Side-chain changes in a nanobody against an anti-sigma factor antagonist

Target, an anti-sigma factor antagonist from Alphaproteobacteria: MPAMRRQIDVQTEQRHGYTVIRPRGEIDLHVSNDLRHALLKAVNAGAHVIVDMAGVNYIDSSGIASLIEAFQRARTRDQRFRLAAVPDSAMRVMRIAQLDRVFWIYDTVAAAAGEDA

Starting binder, a nanobody (VHH) of 122 residues: QVQLQESGGGLVQPGGSLTLSCAASGYILFIKAMGWFRQAPGKENEGVAAIRLDDGRATYADSVKGRFTISRDNAKDTVYLRMNSLKPEDTAIYYCASSTRDSTDFSTFNYWGQGTQVTVSS

Predicted starting complex, target first:
Amino acid sequence: MPAMRRQIDVQTEQRHGYTVIRPRGEIDLHVSNDLRHALLKAVNAGAHVIVDMAGVNYIDSSGIASLIEAFQRARTRDQRFRLAAVPDSAMRVMRIAQLDRVFWIYDTVAAAAGEDA
Amino acid sequence: QVQLQESGGGLVQPGGSLTLSCAASGYILFIKAMGWFRQAPGKENEGVAAIRLDDGRATYADSVKGRFTISRDNAKDTVYLRMNSLKPEDTAIYYCASSTRDSTDFSTFNYWGQGTQVTVSS
């Protein structure tokens, strides 16, 4: 029997001009390609993207690389790419690489979508 | 570091229009806002317009509101300043500027390009 590959739960919804992508669980090298593909699918389709990080319990360098690749792709296409609700554990990983200064980060999805203004 | 290259300056008659461009290159992923400053002969430099690169929200100096429009094209890493209804007092060297702060407050801009001359004379 082929080996079972662990998958990450990634929910997607449309919200007022954005595609909201909600990865849940631990993001590591075993599932980072699943996240990468979900993000790039939305960006390649022309979407403005919000990544809701609230359900991300853990993220390593492979998951961070997936976010960076999607962000850079969105930038070259003049598409907005925003992070929302980043847990402290993921934020600490990002700060080590100074990526908290690169990404557009919001406390909530509503704020990232401009709904609180 | 970031490199900012201005273009589009020149001589124009009062009431005329001119569009300035500023192309950013180098370490641009850290730039959150771009803008324009100007310095007239014998005067201190002043902020003219600033734009948030994420969503294009802009701030203008009172002296240019309604006449100048700042815009950005993130795919080209370029911002533009469209200047309409130009007056002799708009004569200045115009500098492109960048900020790593997510703010259009002119005080946050700490890196400038070489400048391009705009002269409005009759």
């Amino acid at each position: 029997m082929p080996a079972m590959r662990r998958q990450i739960d990634v929910q997607t919804e449309q919200r007022h001009g954005y595609t909201v992508i909600r990865p849940r669980g631990e993001i590591d090298l075993h599932v980072s390609n699943d996240l990468r593909h979900a993000l790039l699918k939305a960006v390649n389709a022309g979407a403005h993207v919000i990544v809701d990080m609230a359900g991300v319990n853990y993220i390593d360098s492979s998951g961070i690389a997936s976010l960076i690749e999607a962000f850079q792709r969105a930038r070259t296409r003049d598409q907005r790419f925003r992070l929302a609700a980043v847990p402290d554990s993921a934020m600490r990983v990002m700060r080590i690489a100074q990526l908290d200064r690169v990404f557009w980060i919001y406390d909530t999805v509503a704020a990232a979508a401009g709904e609180d203004a | 570091q970031v490199q900012l290259q201005e273009s589009g300056g020149g001589l124009v008659q009062p009431g005329g229009s001119l569009t300035l461009s500023c192309a950013a290159s180098g370490y641009i992923l850290f730039i959150k806002a771009m803008g324009w400053f100007r310095q007239a002969p014998g005067k201190e430099n002043e902020g003219v317009a600033a734009i948030r690169l994420d969503d294009g929200r802009a701030t203008y100096a009172d002296s240019v509101k309604g006449r100048f429009t700042i815009s950005r094209d993130n795919a080209k890493d370029t911002v533009y300043l469209r200047m309409n209804s130009l007056k002799p007092e708009d004569t200045a060297i115009y500098y492109c500027a960048s900020s790593t702060r997510d703010s259009t407050d002119f005080s946050t801009f700490n890196y400038w390009g070489q400048g391009t001359q705009v002269t409005v004379s009759s």

Residues are numbered sequentially along each chain, not by an antibody scheme. All structures and binding effects described here were computed, and none was measured in an experiment.

The site on the target included helical residues Q72, R75, R101 and V102, strand residue R82, and loop residues D78, R80, F103 and W104, so it mixed arginines with nonpolar side chains. The binder reached it mainly through its complementarity-determining regions (CDRs). In the starting model, CDR1 lay against the helical residues and extended to target W104, CDR2 faced target R80, R82, W104 and Y106, and CDR3 also touched W104. Part of the binder framework met target R75 and D78. Each trial was made from, and compared with, the best design up to that point, called the baseline.

1. I31P, in CDR1, gave a lower predicted affinity. Binder I31 had only grazed target W104, and the variant could not be placed on the target with confidence. So light a contact does not explain the loss. Proline restricts the backbone and removes an amide hydrogen, so it may have disturbed the loop holding the neighbouring contact residues. The starting design remained the baseline.

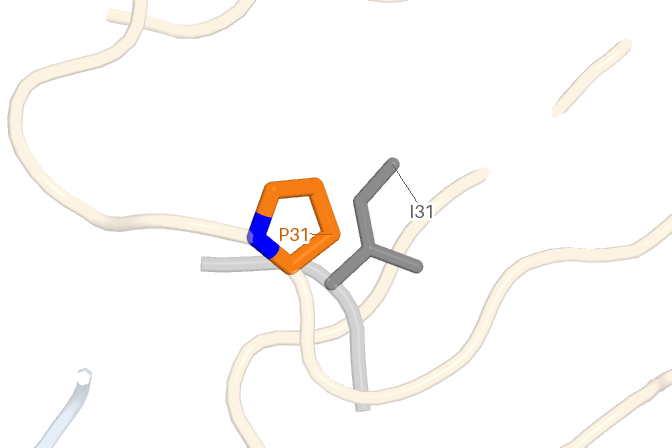
Close-up of I31P, with the old side chain gray and the new one orange; target residues, blue in the close-ups, are too distant to appear here. Only one of the repeated predictions is pictured each time, with dashes for its possible hydrogen bonds; the text goes by what most predictions agree on, which may be fewer bonds.

2. L29Q/T100I changed CDR1 and CDR3 together, and predicted affinity was much lower. Binder L29 had rested against target Q72 and R75, whereas binder T100 had scarcely reached target R101. No reliable pose emerged for the variant. A polar amide may be a poor substitute for leucine against the hydrocarbon portions of those helical side chains, but this trial could not separate the two changes. Neither was kept.

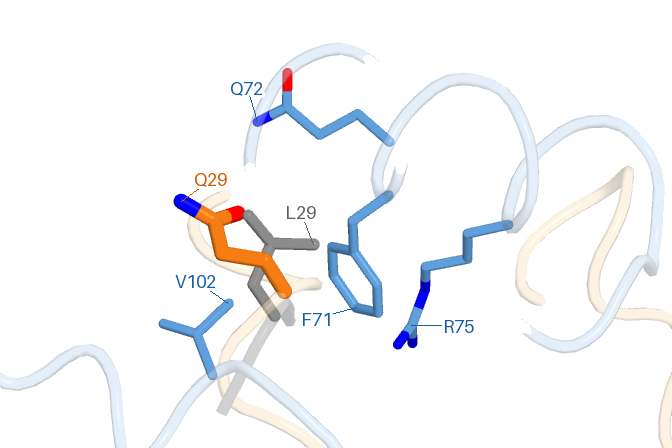
L29Q shown with target F71, Q72, R75 and V102.

3. With K32N, in CDR1, predicted affinity was far lower. Binder K32 had hydrogen-bonded to the backbone of target R101 and F103 while lying against V102 and W104. The variant's placement was uncertain, so no new contacts could be assigned. Lysine offers a long nonpolar stem and a charged tip that donates hydrogen bonds to carbonyl oxygens, and asparagine was probably too short to do both jobs. K32 stayed.

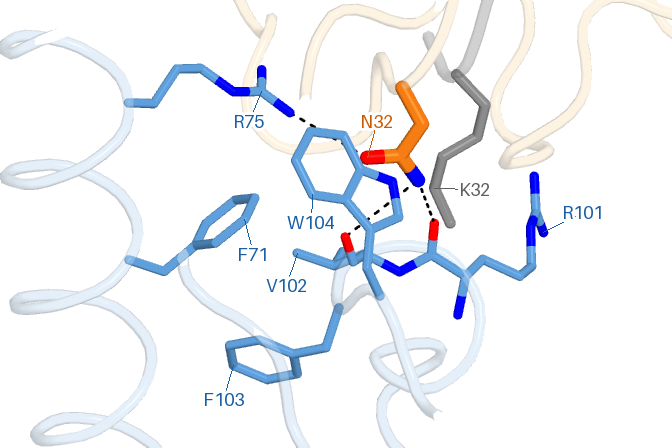
K32N among target F71, R75, R101, V102, F103 and W104.

4. D54N, in CDR2, lowered predicted affinity. Binder D54 had formed a salt bridge with target R82 and a hydrogen bond with Y106, and it had packed against R80 and W104. The variant had no dependable pose. Because asparagine keeps nearly the same shape without the charge, the result suggested that the negative charge mattered beside these arginines. The change was dropped.

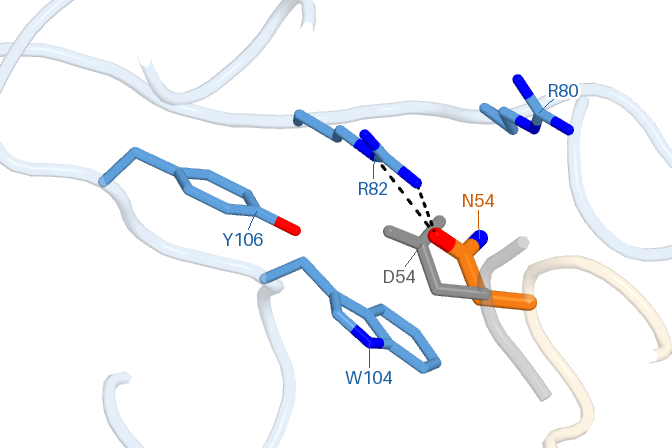
D54N beside target R80, R82, W104 and Y106.

5. T100I was tried alone, and predicted affinity came out lower. The marginal contact of binder T100 with target R101 offered little explanation, and the variant could not be positioned reliably. The threonine hydroxyl may have helped to shape CDR3. The loss was smaller than in trial 2, which suggested that L29Q had added a cost of its own there. The baseline did not change.

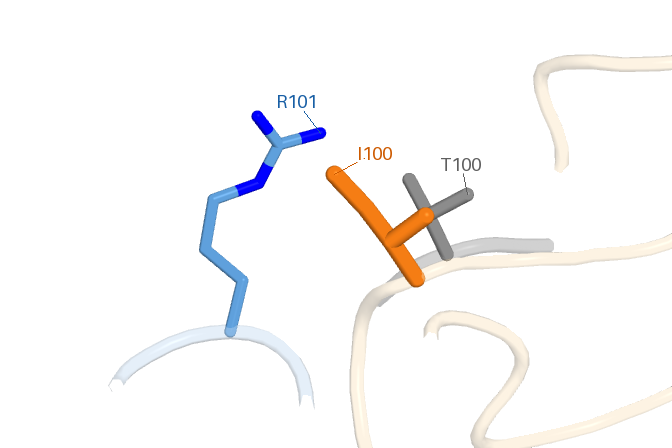
T100I shown with target R101.

6. For L29T, in CDR1, predicted affinity was much lower. Leucine had packed against target Q72 and R75, and no trustworthy pose showed what threonine did in its place. Threonine is shorter, more polar and branched close to the backbone, so it probably could not cover the same helical surface. Binder L29 was retained.

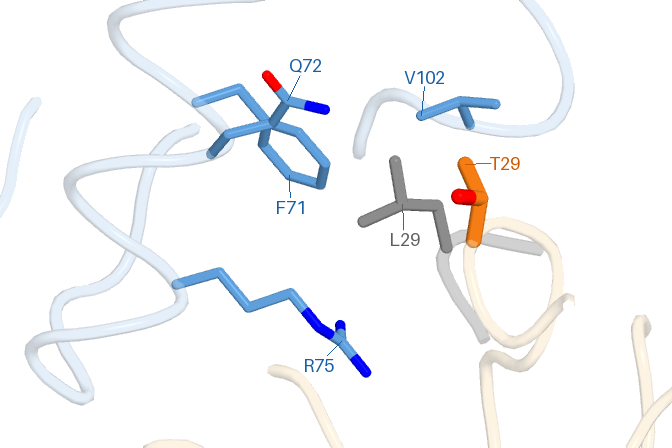
L29T, with the variant laid onto the earlier design's pose, near target F71, Q72, R75 and V102.

7. D102K/S103P, in CDR3, gave a much higher predicted affinity. Binder K102 lay against target W104, as the aspartate had, and added a hydrogen bond to the backbone of target I105. Binder position 103 made no lasting target contact as either serine or proline. Elsewhere, binder L29 gained packing against target F71, and binder K32 exchanged its hydrogen bond to the backbone of target F103 for one to that of V102. Binder R52 gained a salt bridge with target E115 and lost its hydrogen bond to Y106. Lysine may have suited a spot near backbone carbonyls and the acidic target E115, and proline may have stiffened the loop, but neither change was tested alone. Both entered the baseline.

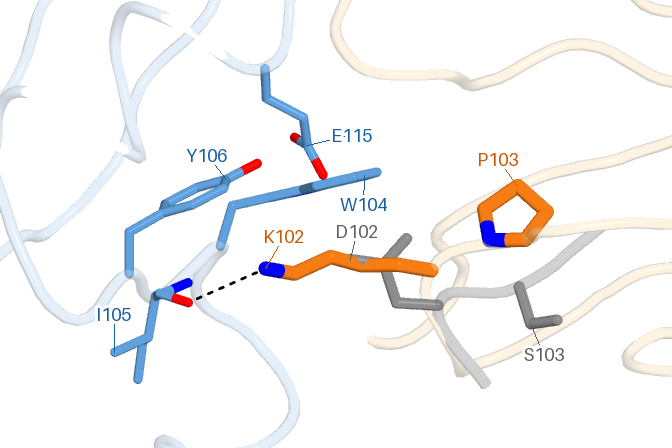
D102K/S103P with target W104, I105, Y106 and E115.

8. After L53G, in CDR2, predicted affinity was higher. Binder L53 had made no consistent contact, and the glycine just brushed target W104. The larger difference was at the adjacent binder R52, which no longer sat close to the like-charged target R82 and also gave up its packing on W104 and its salt bridge with E115. Glycine may have let the loop relax and relieve the repulsion between the arginines, outweighing the lost contacts. L53G was carried forward.

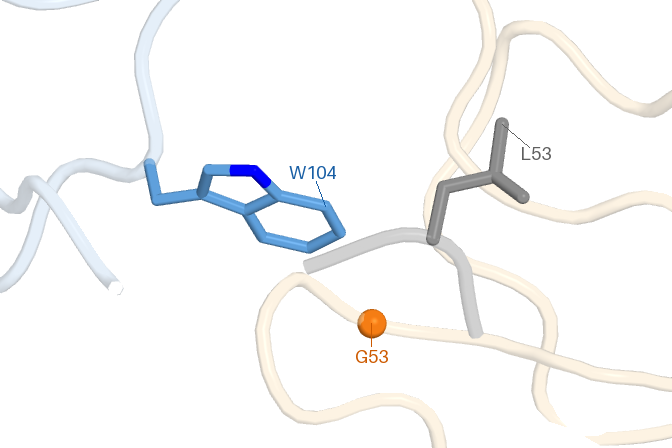
L53G near target W104, with the old binder laid onto the new pose.

9. K32E/D55P altered CDR1 and CDR2, and predicted affinity was far lower. In the baseline, binder K32 hydrogen-bonded to the backbone of target R101 and V102 and leaned on W104, while binder D55 rested against target R80. The variant's binding geometry was unresolved. A glutamate carboxylate cannot donate hydrogen bonds to carbonyls, and proline could have distorted CDR2, so either change or both may have been responsible. The pair was discarded.

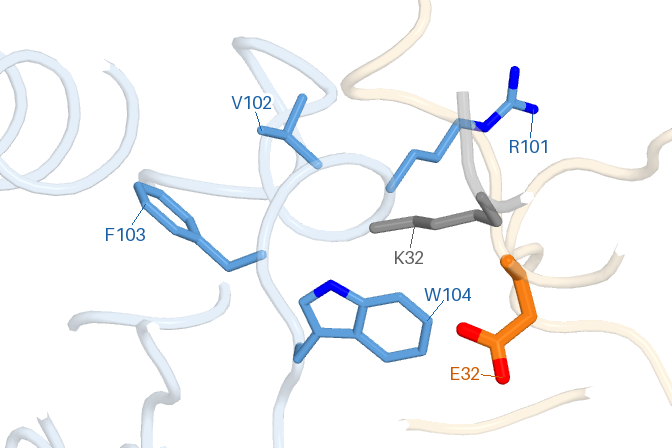
K32E with target R101, V102, F103 and W104.

10. D54W, in CDR2, made predicted affinity much lower. Binder D54 had been salt-bridged to target R82 and packed against R80 and W104, and no reliable placement was found with tryptophan. The charge was lost, as in trial 4, and the bulky ring may also have been hard to accommodate. The aspartate stayed.

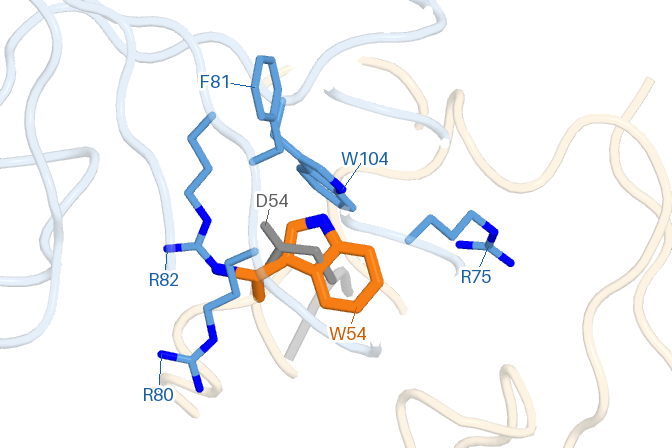
D54W among target R75, R80, F81, R82 and W104.

11. D54F/T100W put aromatic residues into CDR2 and CDR3, and predicted affinity was much lower. The binder shifted on the target. Its F54 packed against target W104 and E115 and hydrogen-bonded through its own backbone to R82, but the salt bridge was gone. Binder W100 held no steady contact, where threonine had grazed target R101. The result fitted the other losses of D54, although the share due to T100W was unknown. Neither change was adopted.

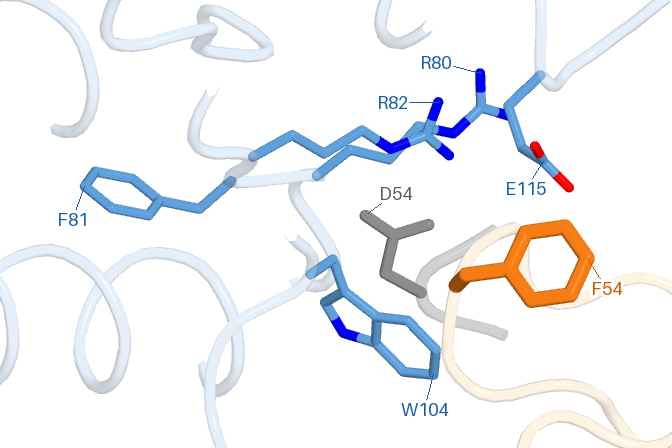
D54F with target R80, F81, R82, W104 and E115.

12. With T108D, in CDR3, predicted affinity was higher. Neither threonine nor aspartate at this binder position made a persistent contact with the target, so the contacts did not explain the gain. An effect on loop shape or a longer-range attraction to the arginine-rich site was possible. T108D joined L53G and D102K/S103P in the baseline.

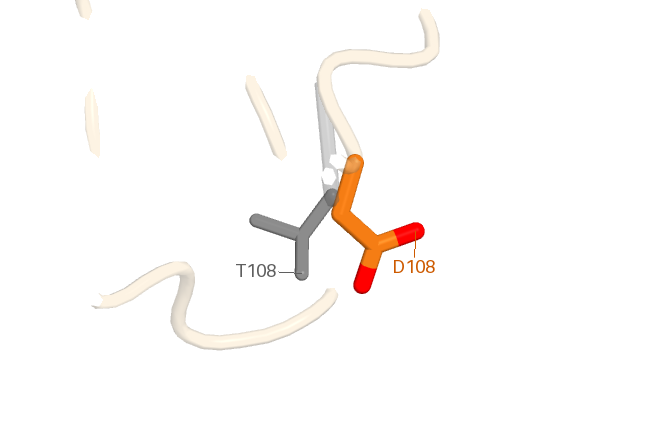
T108D, with no target residue near enough to be drawn.

13. L29S, in CDR1, resulted in a far lower predicted affinity. Binder L29 had been packed against target F71 and Q72, whereas serine only skimmed F71, Q72 and V102. Together with L29T, this suggested that the helical patch needed a sizeable nonpolar side chain, a reading also compatible with the L29Q/T100I result. Leucine was kept.

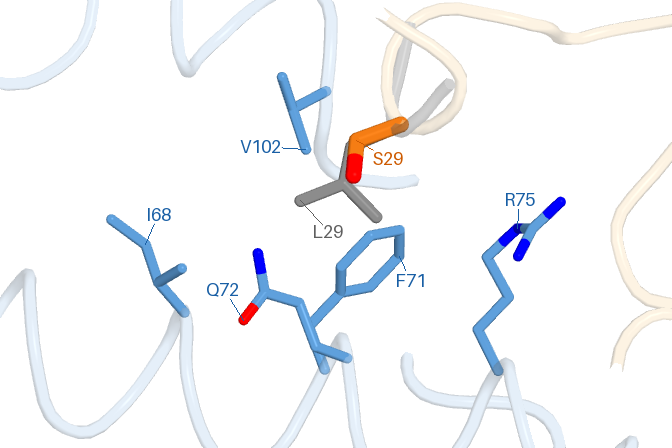
L29S near target I68, F71, Q72, R75 and V102.

14. For F30W/D54N, in CDR1 and CDR2, predicted affinity was much lower. Binder F30 had lain against target Q98, R101 and V102, and binder D54 had paired with target R82 while touching R80 and W104. The variant could not be placed with confidence. D54N alone had cost less in trial 4, hinting that the larger ring at position 30 fitted poorly, but that trial had used a different baseline. Both changes were set aside.

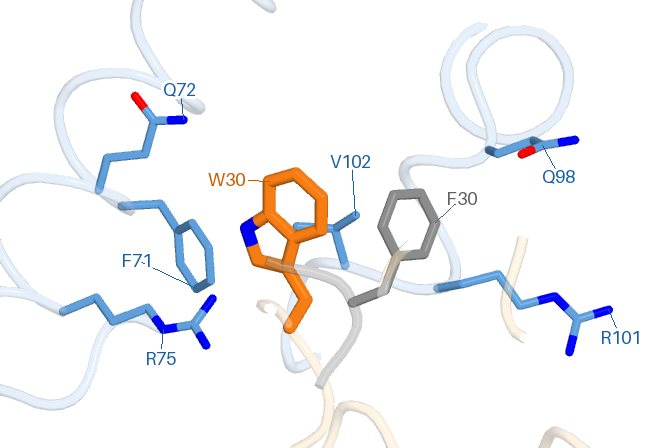
F30W with target F71, Q72, R75, Q98, R101 and V102.

15. F109Y, in CDR3, left predicted affinity about the same. Neither ring engaged the target steadily, which probably explains why the added hydroxyl was tolerated. Binder K102 lost its packing against target W104 in this model without an evident cost, so that contact may not have been essential. The baseline kept F109.

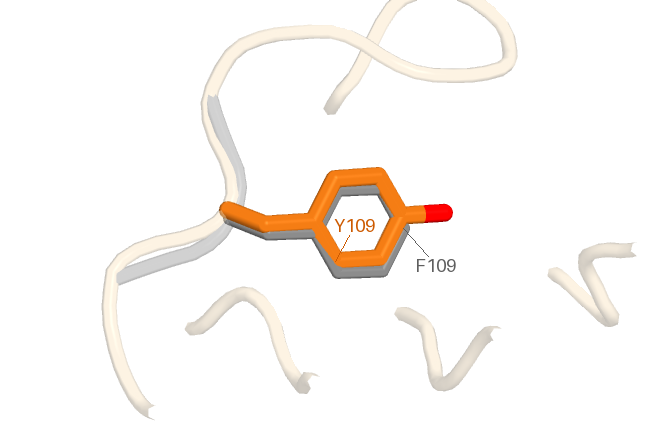
F109Y, with no target residue close enough to appear.

16. K32V, in CDR1, gave a far lower predicted affinity. Valine packed against target V102 but lacked the lysine's hydrogen bonds to the backbone of R101 and V102 and its contact with W104. Binder R52 returned to the vicinity of the like-charged target R82, regaining its contacts with W104 and Y106. Binder F30 lost its packing on target R101, binder D54 lost its packing on target R80, and the backbone of binder N74 no longer hydrogen-bonded to target R75. Nonpolar contact alone apparently could not replace the lysine, which may also have helped to hold the wider interface in position. The change was not kept.

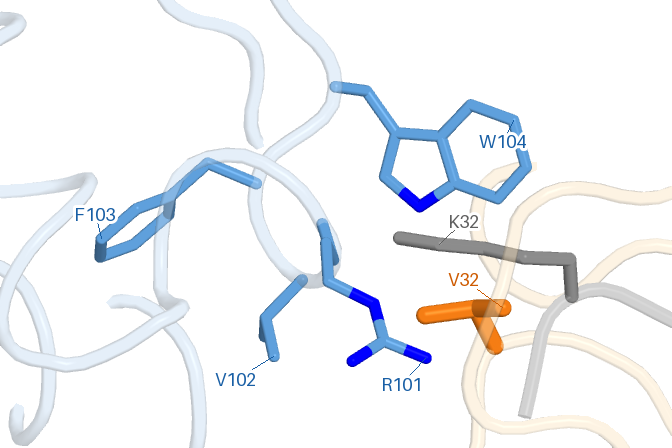
K32V beside target R101, V102, F103 and W104.

The best design was the baseline established in trial 12, carrying L53G/D102K/S103P/T108D. Its predicted affinity was much higher than that of the starting design, and its interface was modelled with confidence.

Final sequence: QVQLQESGGGLVQPGGSLTLSCAASGYILFIKAMGWFRQAPGKENEGVAAIRGDDGRATYADSVKGRFTISRDNAKDTVYLRMNSLKPEDTAIYYCASSTRKPTDFSDFNYWGQGTQVTVSS

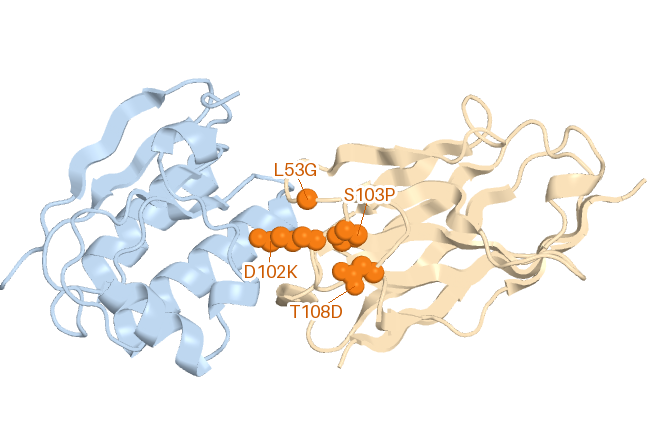
The whole final complex, with the target pale blue, the binder pale orange and the side chains that differ from the start as orange spheres.

Against this target, the predictions favor an interface carried by binder positions 29, 32 and 54. They favor a sizeable nonpolar side chain, here leucine, at 29 against target F71 and Q72. At 32 they favor lysine, which can lie along target W104 and donate hydrogen bonds to the backbone of R101 and V102. At 54 they favor a compact acid paired with target R82. Binder F30 adds packing against target Q98, R101 and V102, although it was never changed alone. Framework contacts, which were not varied, complete the modelled interface: binder R72 pairs with target D78, and binder N74 and D77 engage target R75.

Around these positions, the predictions favor glycine at binder position 53, the K102/P103 pair with the lysine beside target W104, and aspartate at 108. Several of these residues hardly meet the target, so their effects may be indirect. The predictions argue against small polar residues at 29, shorter or acidic replacements for K32, and neutral or aromatic replacements for D54. They also disfavor proline at 31 and isoleucine at 100, so a residue that makes little contact is not necessarily free to change.